# Side-chain swaps in a minibinder against a pyruvate/ketoisovalerate oxidoreductase domain

The target is a pyruvate/ketoisovalerate oxidoreductase catalytic domain-containing protein from unclassified Candidatus Omnitrophota.

Target sequence: MTKVRNKISKNHYEEILCAGFGGQGIMFMGKLLAQAGLIAGRQVTWMPSYGAEVRGGTAYSMTKISKEEIASPVVTAPDILIVMNGPSFIKYEPRLKEDGILISNKTLIGDLPKKKDKTSINIPMTEMALKLGDIRCANMIAVGALMKSAKILSIKVILDALKLMLKGKEDLFLKNKKALEKGYKIP

Starting binder sequence: EEDLIEELQALAERADEADDPESSFRWFDEIMEVFEKLQEQGDPGVTLVITSKNGVLRAVVETPEDE

All structures and binding changes here are computed predictions, not bench measurements.

## The binder's two strands

Variant 1 is Ile50→Leu + Leu57→Glu. The binder's Ile50 lies against the target's Trp46 and shares a backbone hydrogen bond with it, while Leu57 touches the target's Leu38. The variant is predicted to be a far worse binder than the starting design, which remains the running best. No reliable pose emerges. A charge beside a leucine is plausibly costly, but either swap could be responsible.

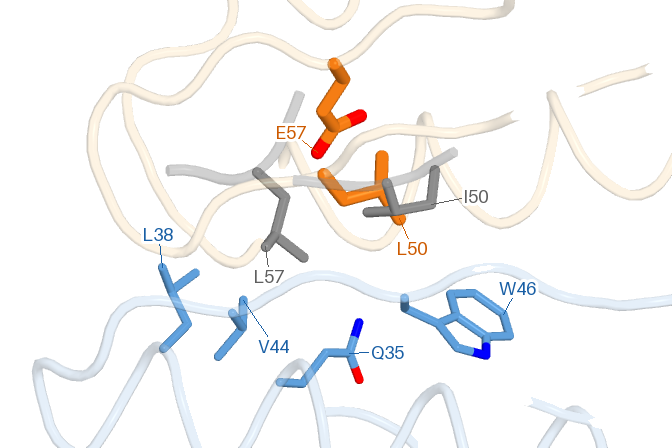
Ile50→Leu + Leu57→Glu on the earlier design's pose near the target's Leu38 and Trp46, with old side chains gray, new ones orange and target residues blue. Each close-up shows one of several predicted models, with close polar atoms joined by dashes; only those that persist from model to model count as bonds in the text.

Variant 2 makes Ile50→Leu alone, at the same contact with the target's Trp46. The swap compromises predicted affinity, again without a dependable pose. Leucine branches farther from the backbone than isoleucine and may fit this strand site poorly. The loss is smaller than in variant 1, suggesting that Glu57 adds its own penalty.

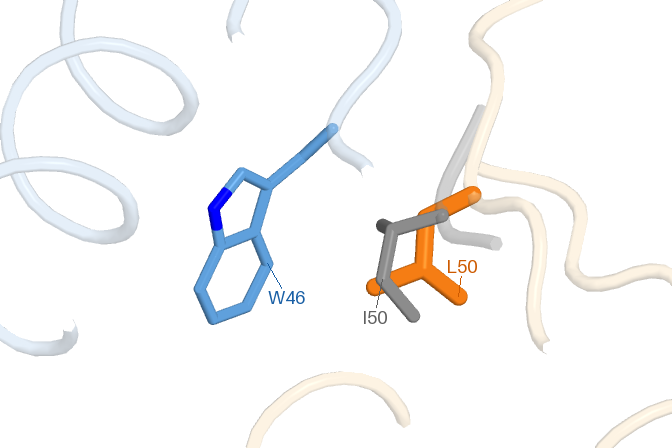
Ile50→Leu beside the target's Trp46.

## The binder's second helix and its neighbors

Variant 3 is Asp29→Phe + Glu36→Gln + Val56→Pro + Leu57→Val. Asp29 forms a salt bridge with the target's Lys31, and Glu36 rests on the target's Tyr50. Val56 grazes the target's Leu38, which Leu57 contacts more fully. Relative to the running best, the set makes the predicted interaction far weaker, and the binder's placement is uncertain. Removing a salt bridge and putting proline in a strand are both plausible causes.

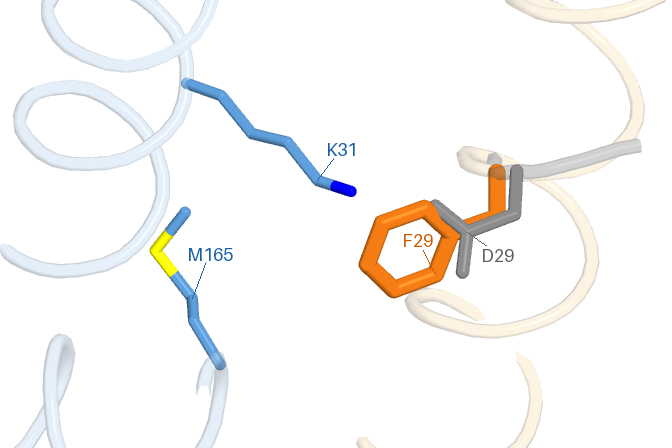
Asp29→Phe on the earlier design's pose, with the target's Lys31 and Met165.

Variant 4 is Phe25→Tyr + Phe28→Tyr + Glu36→Leu + Pro44→Lys. Phe25 sits against the target's Gln35 and Leu164, Phe28 against its Lys31, and Glu36 against its Tyr50, while Pro44 only brushes its Gly51. This is a worse predicted binder than the running best, with no trustworthy pose. The added hydroxyls may crowd the target's helices, though no swap is isolated.

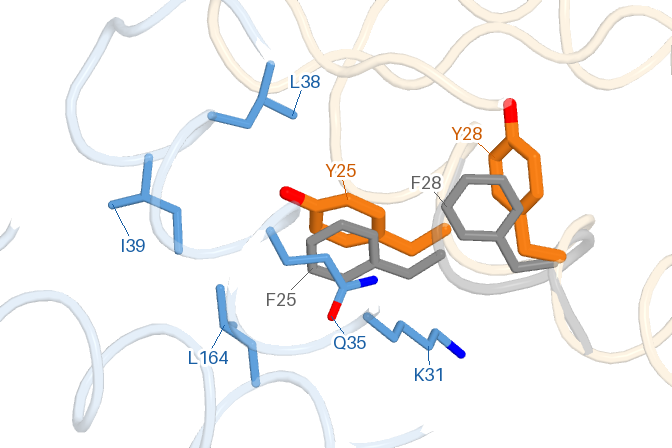
Phe25→Tyr + Phe28→Tyr on the earlier design's pose, near the target's Lys31, Gln35 and Leu164.

Variant 5 is Val49→Ile, at a strand position touching the target's Met47 and Pro73. The swap boosts predicted affinity and becomes the running best. Ile49 keeps both partners. Its extra carbon probably fills this hydrophobic patch more snugly while preserving the branching that suits a strand.

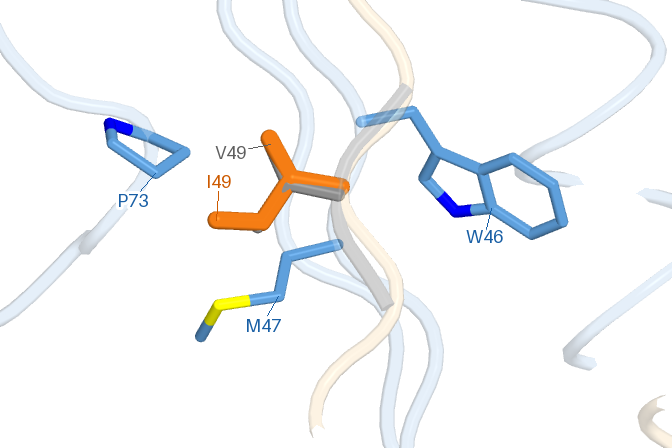
Val49→Ile with the target's Trp46, Met47 and Pro73.

Variant 6 is Phe25→Ser + Phe28→Leu + Ile50→Ser + Thr51→Val. In the running best, Phe25 contacts the target's Gln35, Leu38, Ile39 and Leu164, and Phe28 its Lys31, Gln35 and Trp46. Ile50 pairs with the target's Trp46, and Thr51 touches its Thr45. The modelled interaction is stronger, and all four swaps carry forward.

Ser25 now hydrogen-bonds to the target's Lys31, and Leu28 leans on that lysine. Ser50 retains the Trp46 contacts, while Val51 skims the target's Val44 and Thr45. Elsewhere, the binder's Met32 gains the target's Met27 and Pro48, and Glu22 settles against its Lys167, though Leu57 loses its Leu38 contact. Shedding two bulky rings may let the helix seat better, but the credit belongs to the set.

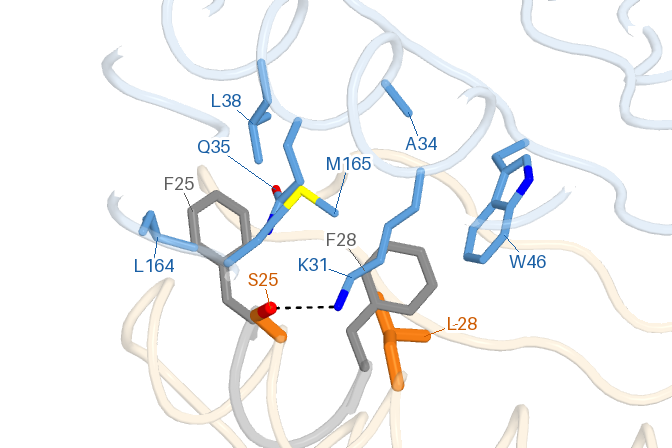
Phe25→Ser + Phe28→Leu among the target's Lys31, Gln35, Leu38, Trp46 and Leu164.

Variant 7 is Leu28→Ala, at the residue leaning on the target's Lys31. It is predicted to bind far worse than the running best and is dropped. Ala28 hardly reaches the lysine. The position apparently needs more nonpolar bulk than a methyl group, whether to cover the lysine's hydrocarbon stem or to support the binder's own fold.

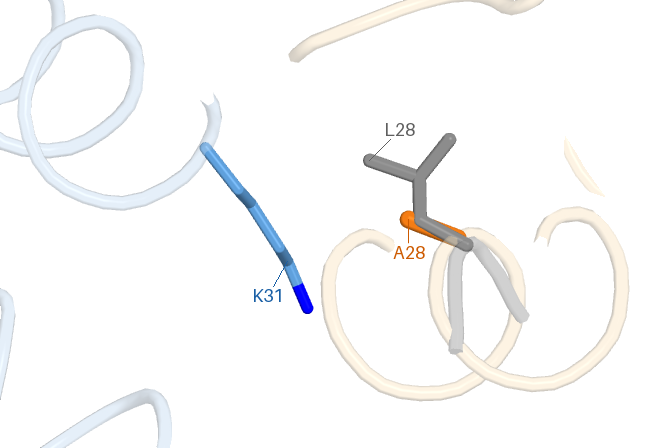
Leu28→Ala beside the target's Lys31.

Variant 8 is Leu28→Glu + Gln39→Tyr + Ser50→Ile + Val51→Met. Leu28 touches the target's Lys31, Gln39 its Tyr50 and Ser50 its Trp46, while Val51 skims its Val44 and Thr45. The combination compromises predicted affinity and is set aside. All these contacts persist, Glu28 adds a salt bridge to Lys31, and Leu57 regains the target's Leu38. The contacts do not explain the loss, though partly burying a carboxylate may cost more than the bridge repays.

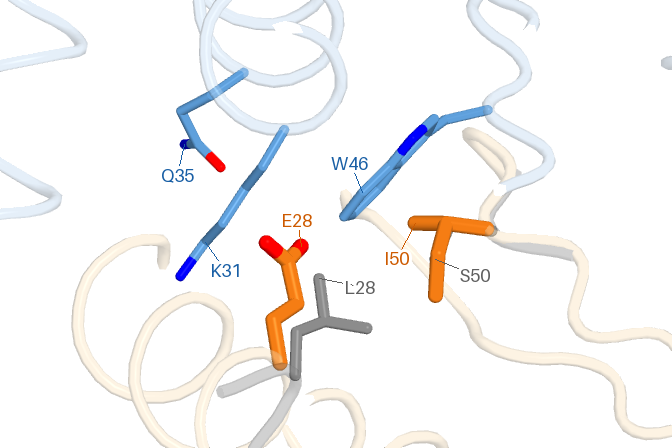
Ser50→Ile + Leu28→Glu with the target's Lys31, Gln35 and Trp46.

Variant 9 is Glu36→Lys + Ser50→Ile. Glu36 lies on the target's Tyr50, and Ser50 pairs with its Trp46. The predicted interaction is stronger, making this the running best.

Lys36 stays on the tyrosine, and Ile50 now reaches the target's Pro48 as well as Trp46. The binder's Gln39 hydrogen-bonds to the Tyr50 backbone, and Leu57 meets the target's Ala34 and Leu38. Leu28 slips off the target's Lys31, and Ser52 off its Gln43. Isoleucine offers more hydrophobic surface than serine, and lysine can suit an aromatic face, so either swap may help.

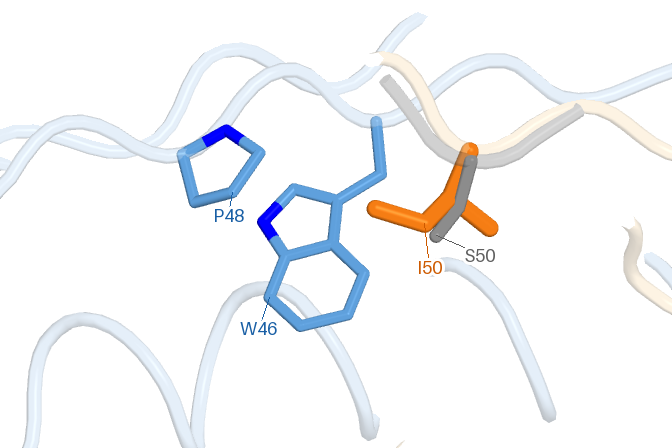
Ser50→Ile against the target's Trp46 and Pro48.

## The ends of the interface, around the target's Val44 and Tyr50

Variant 10 is Pro21→Leu + Ser52→Ala. Pro21 touches the target's Leu164, and Ser52 bonds to the backbone of its Val44 through both main chain and hydroxyl. The variant is predicted to bind about as well as the running best, which stays. Ala52 keeps the main-chain bond and contacts the target's Leu38 and Val44. Leu21 also reaches Leu38, and Leu28 touches the target's Lys31 and Trp46. The added packing may offset the lost hydroxyl bond.

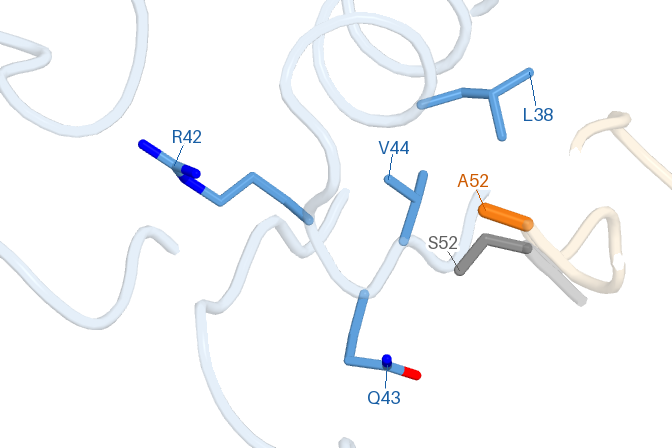
Ser52→Ala near the target's Leu38, Gln43 and Val44.

Variant 11 is Ser25→Asp + Lys36→Tyr + Gln39→Thr + Leu57→Ser. Ser25 hydrogen-bonds to the target's Lys31, Lys36 and Gln39 engage its Tyr50, and Leu57 covers its Ala34, Gln35 and Leu38. The swaps severely compromise predicted affinity, leaving no credible pose. Losing the leucine's hydrophobic cover is one possible cause, but several contact sites change at once.

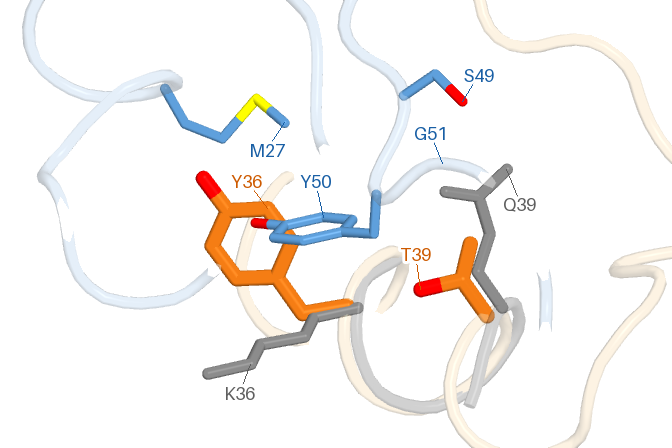
Gln39→Thr + Lys36→Tyr on the earlier design's pose, near the target's Met27, Ser49, Tyr50 and Gly51.

Variant 12 is Gln39→Ala. The glutamine rests on the target's Tyr50 and hydrogen-bonds to its backbone. The modelled interaction is neither clearly stronger nor weaker, so Gln39 stays. Ala39 still touches the tyrosine, but the hydrogen bond goes, as does the binder's Met32 contact with that ring. The bond seems to add little, perhaps because water can replace it.

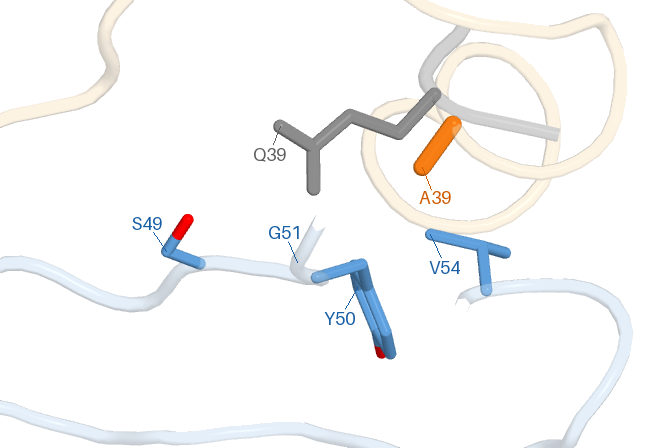
Gln39→Ala near the target's Ser49, Tyr50 and Gly51.

Variant 13 is Pro21→Ser + Lys36→Leu + Ile50→Val + Leu57→Gln. Pro21 contacts the target's Leu164, Lys36 its Tyr50, Ile50 its Trp46 and Pro48, and Leu57 its Ala34, Gln35 and Leu38. This is a far worse predicted binder than the running best, and its position is unresolved. Trimming Ile50 while making position 57 polar may undermine both strands' packing, though the effects cannot be separated.

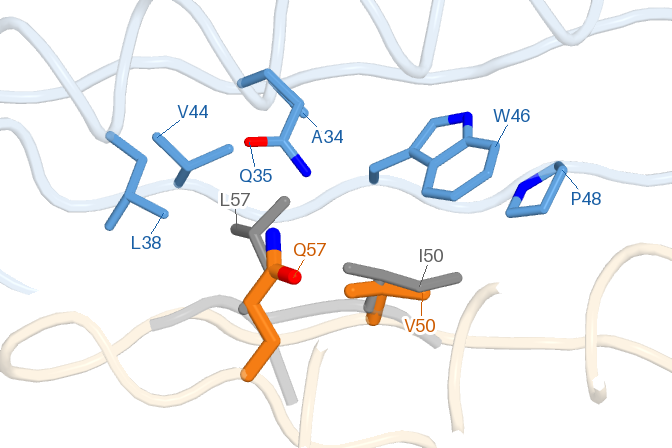
Ile50→Val + Leu57→Gln with the target's Ala34, Leu38, Trp46 and Pro48.

Variant 14 is Asp43→Arg + Ser52→Ala. Asp43 sits in a loop without lasting target contact, and Ser52 bonds to the target's Val44 backbone. The pair spares predicted affinity, and the running best stands. Arg43 finds no steady partner either. Ala52 again keeps the main-chain bond and touches the target's Leu38 and Val44, supporting the idea that the hydroxyl is replaceable.

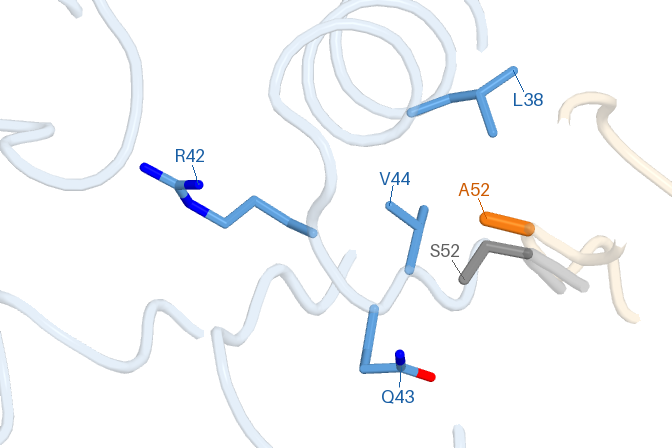
Ser52→Ala beside the target's Leu38, Arg42, Gln43 and Val44.

Variant 15 is Pro21→Glu + Gly42→Ser + Ser52→Gln + Gly55→Phe. Pro21 touches the target's Leu164, and Ser52 pairs with its Val44. Gly55 grazes the target's Leu38, while Gly42 has no steady partner. The predicted interaction is weaker than that of the running best, which stays.

Gln52 keeps the main-chain bond, touches the target's Leu38 and hydrogen-bonds to its Gln43. The other three positions keep their contacts unchanged. Replacing loop glycines may strain the binder, or Glu21 may sit poorly against a leucine.

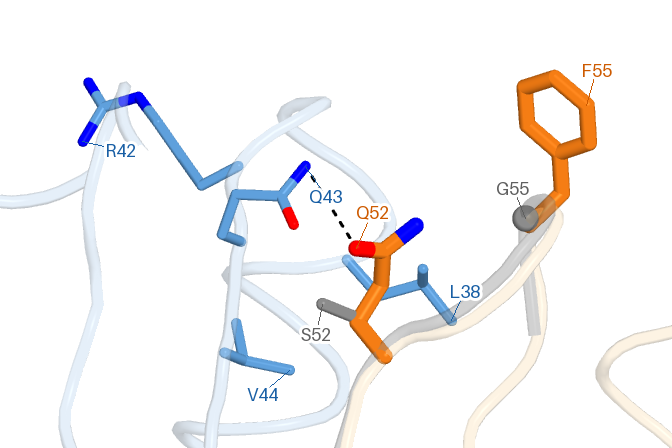
Ser52→Gln + Gly55→Phe near the target's Leu38, Gln43 and Val44.

Variant 16 is Pro21→Leu + Phe35→His + Lys36→Arg + Gln41→Ala. Pro21 meets the target's Leu164, Phe35 its Pro48 and Tyr50, and Lys36 its Tyr50, while Gln41 makes no lasting contact. The variant is predicted to bind worse than the running best and is not kept. The partners are retained, and Leu21 adds the target's Leu38. Since Leu21 is tolerated in variant 10, the more polar His35 on a hydrophobic patch is a reasonable but unproven suspect.

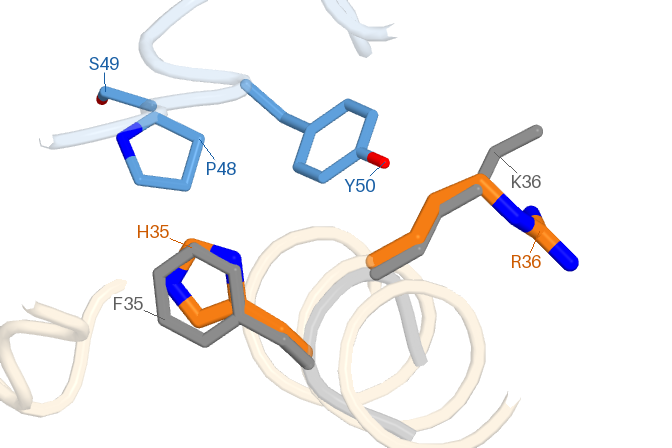
Phe35→His + Lys36→Arg with the target's Pro48, Ser49 and Tyr50.

## The whole interface

The overall best is variant 9, carrying Phe25→Ser + Phe28→Leu + Glu36→Lys + Val49→Ile + Thr51→Val, with Ile50 restored. Its interface is confidently modelled, and it is predicted to bind far better than the starting design.

Final binder sequence: EEDLIEELQALAERADEADDPESSSRWLDEIMEVFKKLQEQGDPGVTLIIVSKNGVLRAVVETPEDE

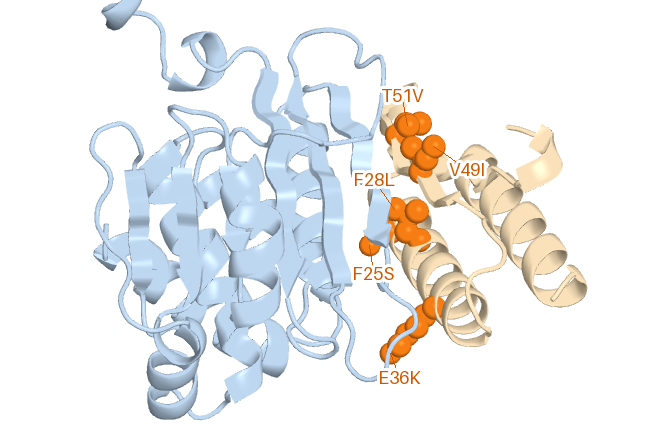
The final complex, with the target pale blue, the binder pale orange and side chains that differ from the start as orange spheres.

The predictions favor a binder strand that pairs with the target's Val44 and Trp46 through the backbone at positions 52 and 50. Isoleucine beats valine at 49, against the target's Met47 and Pro73. At 50, isoleucine beats leucine, although serine is tolerated alongside other swaps. Serine or alanine serves at 52. On the second strand, Leu57 against the target's Ala34, Gln35 and Leu38 looks worth keeping: every variant replacing it fares far worse, though always with other swaps present.

On the helix, the favored arrangement puts a small polar Ser25 and an acidic Asp29 against the target's Lys31, with a medium hydrophobe such as leucine at 28. Glu22 pairs with the target's Lys167. Hydrophobic Met32 and Phe35 cover the target's Pro48 and Tyr50, with Lys36 alongside, while Gln39 can shrink to alanine.

The clearest swaps to avoid are alanine at 28 and leucine at 50. More tentatively, the predictions disfavor adding polarity at 28, 35 or 57 and replacing the loop glycines, and a new salt bridge or hydrogen bond does not by itself ensure better predicted binding.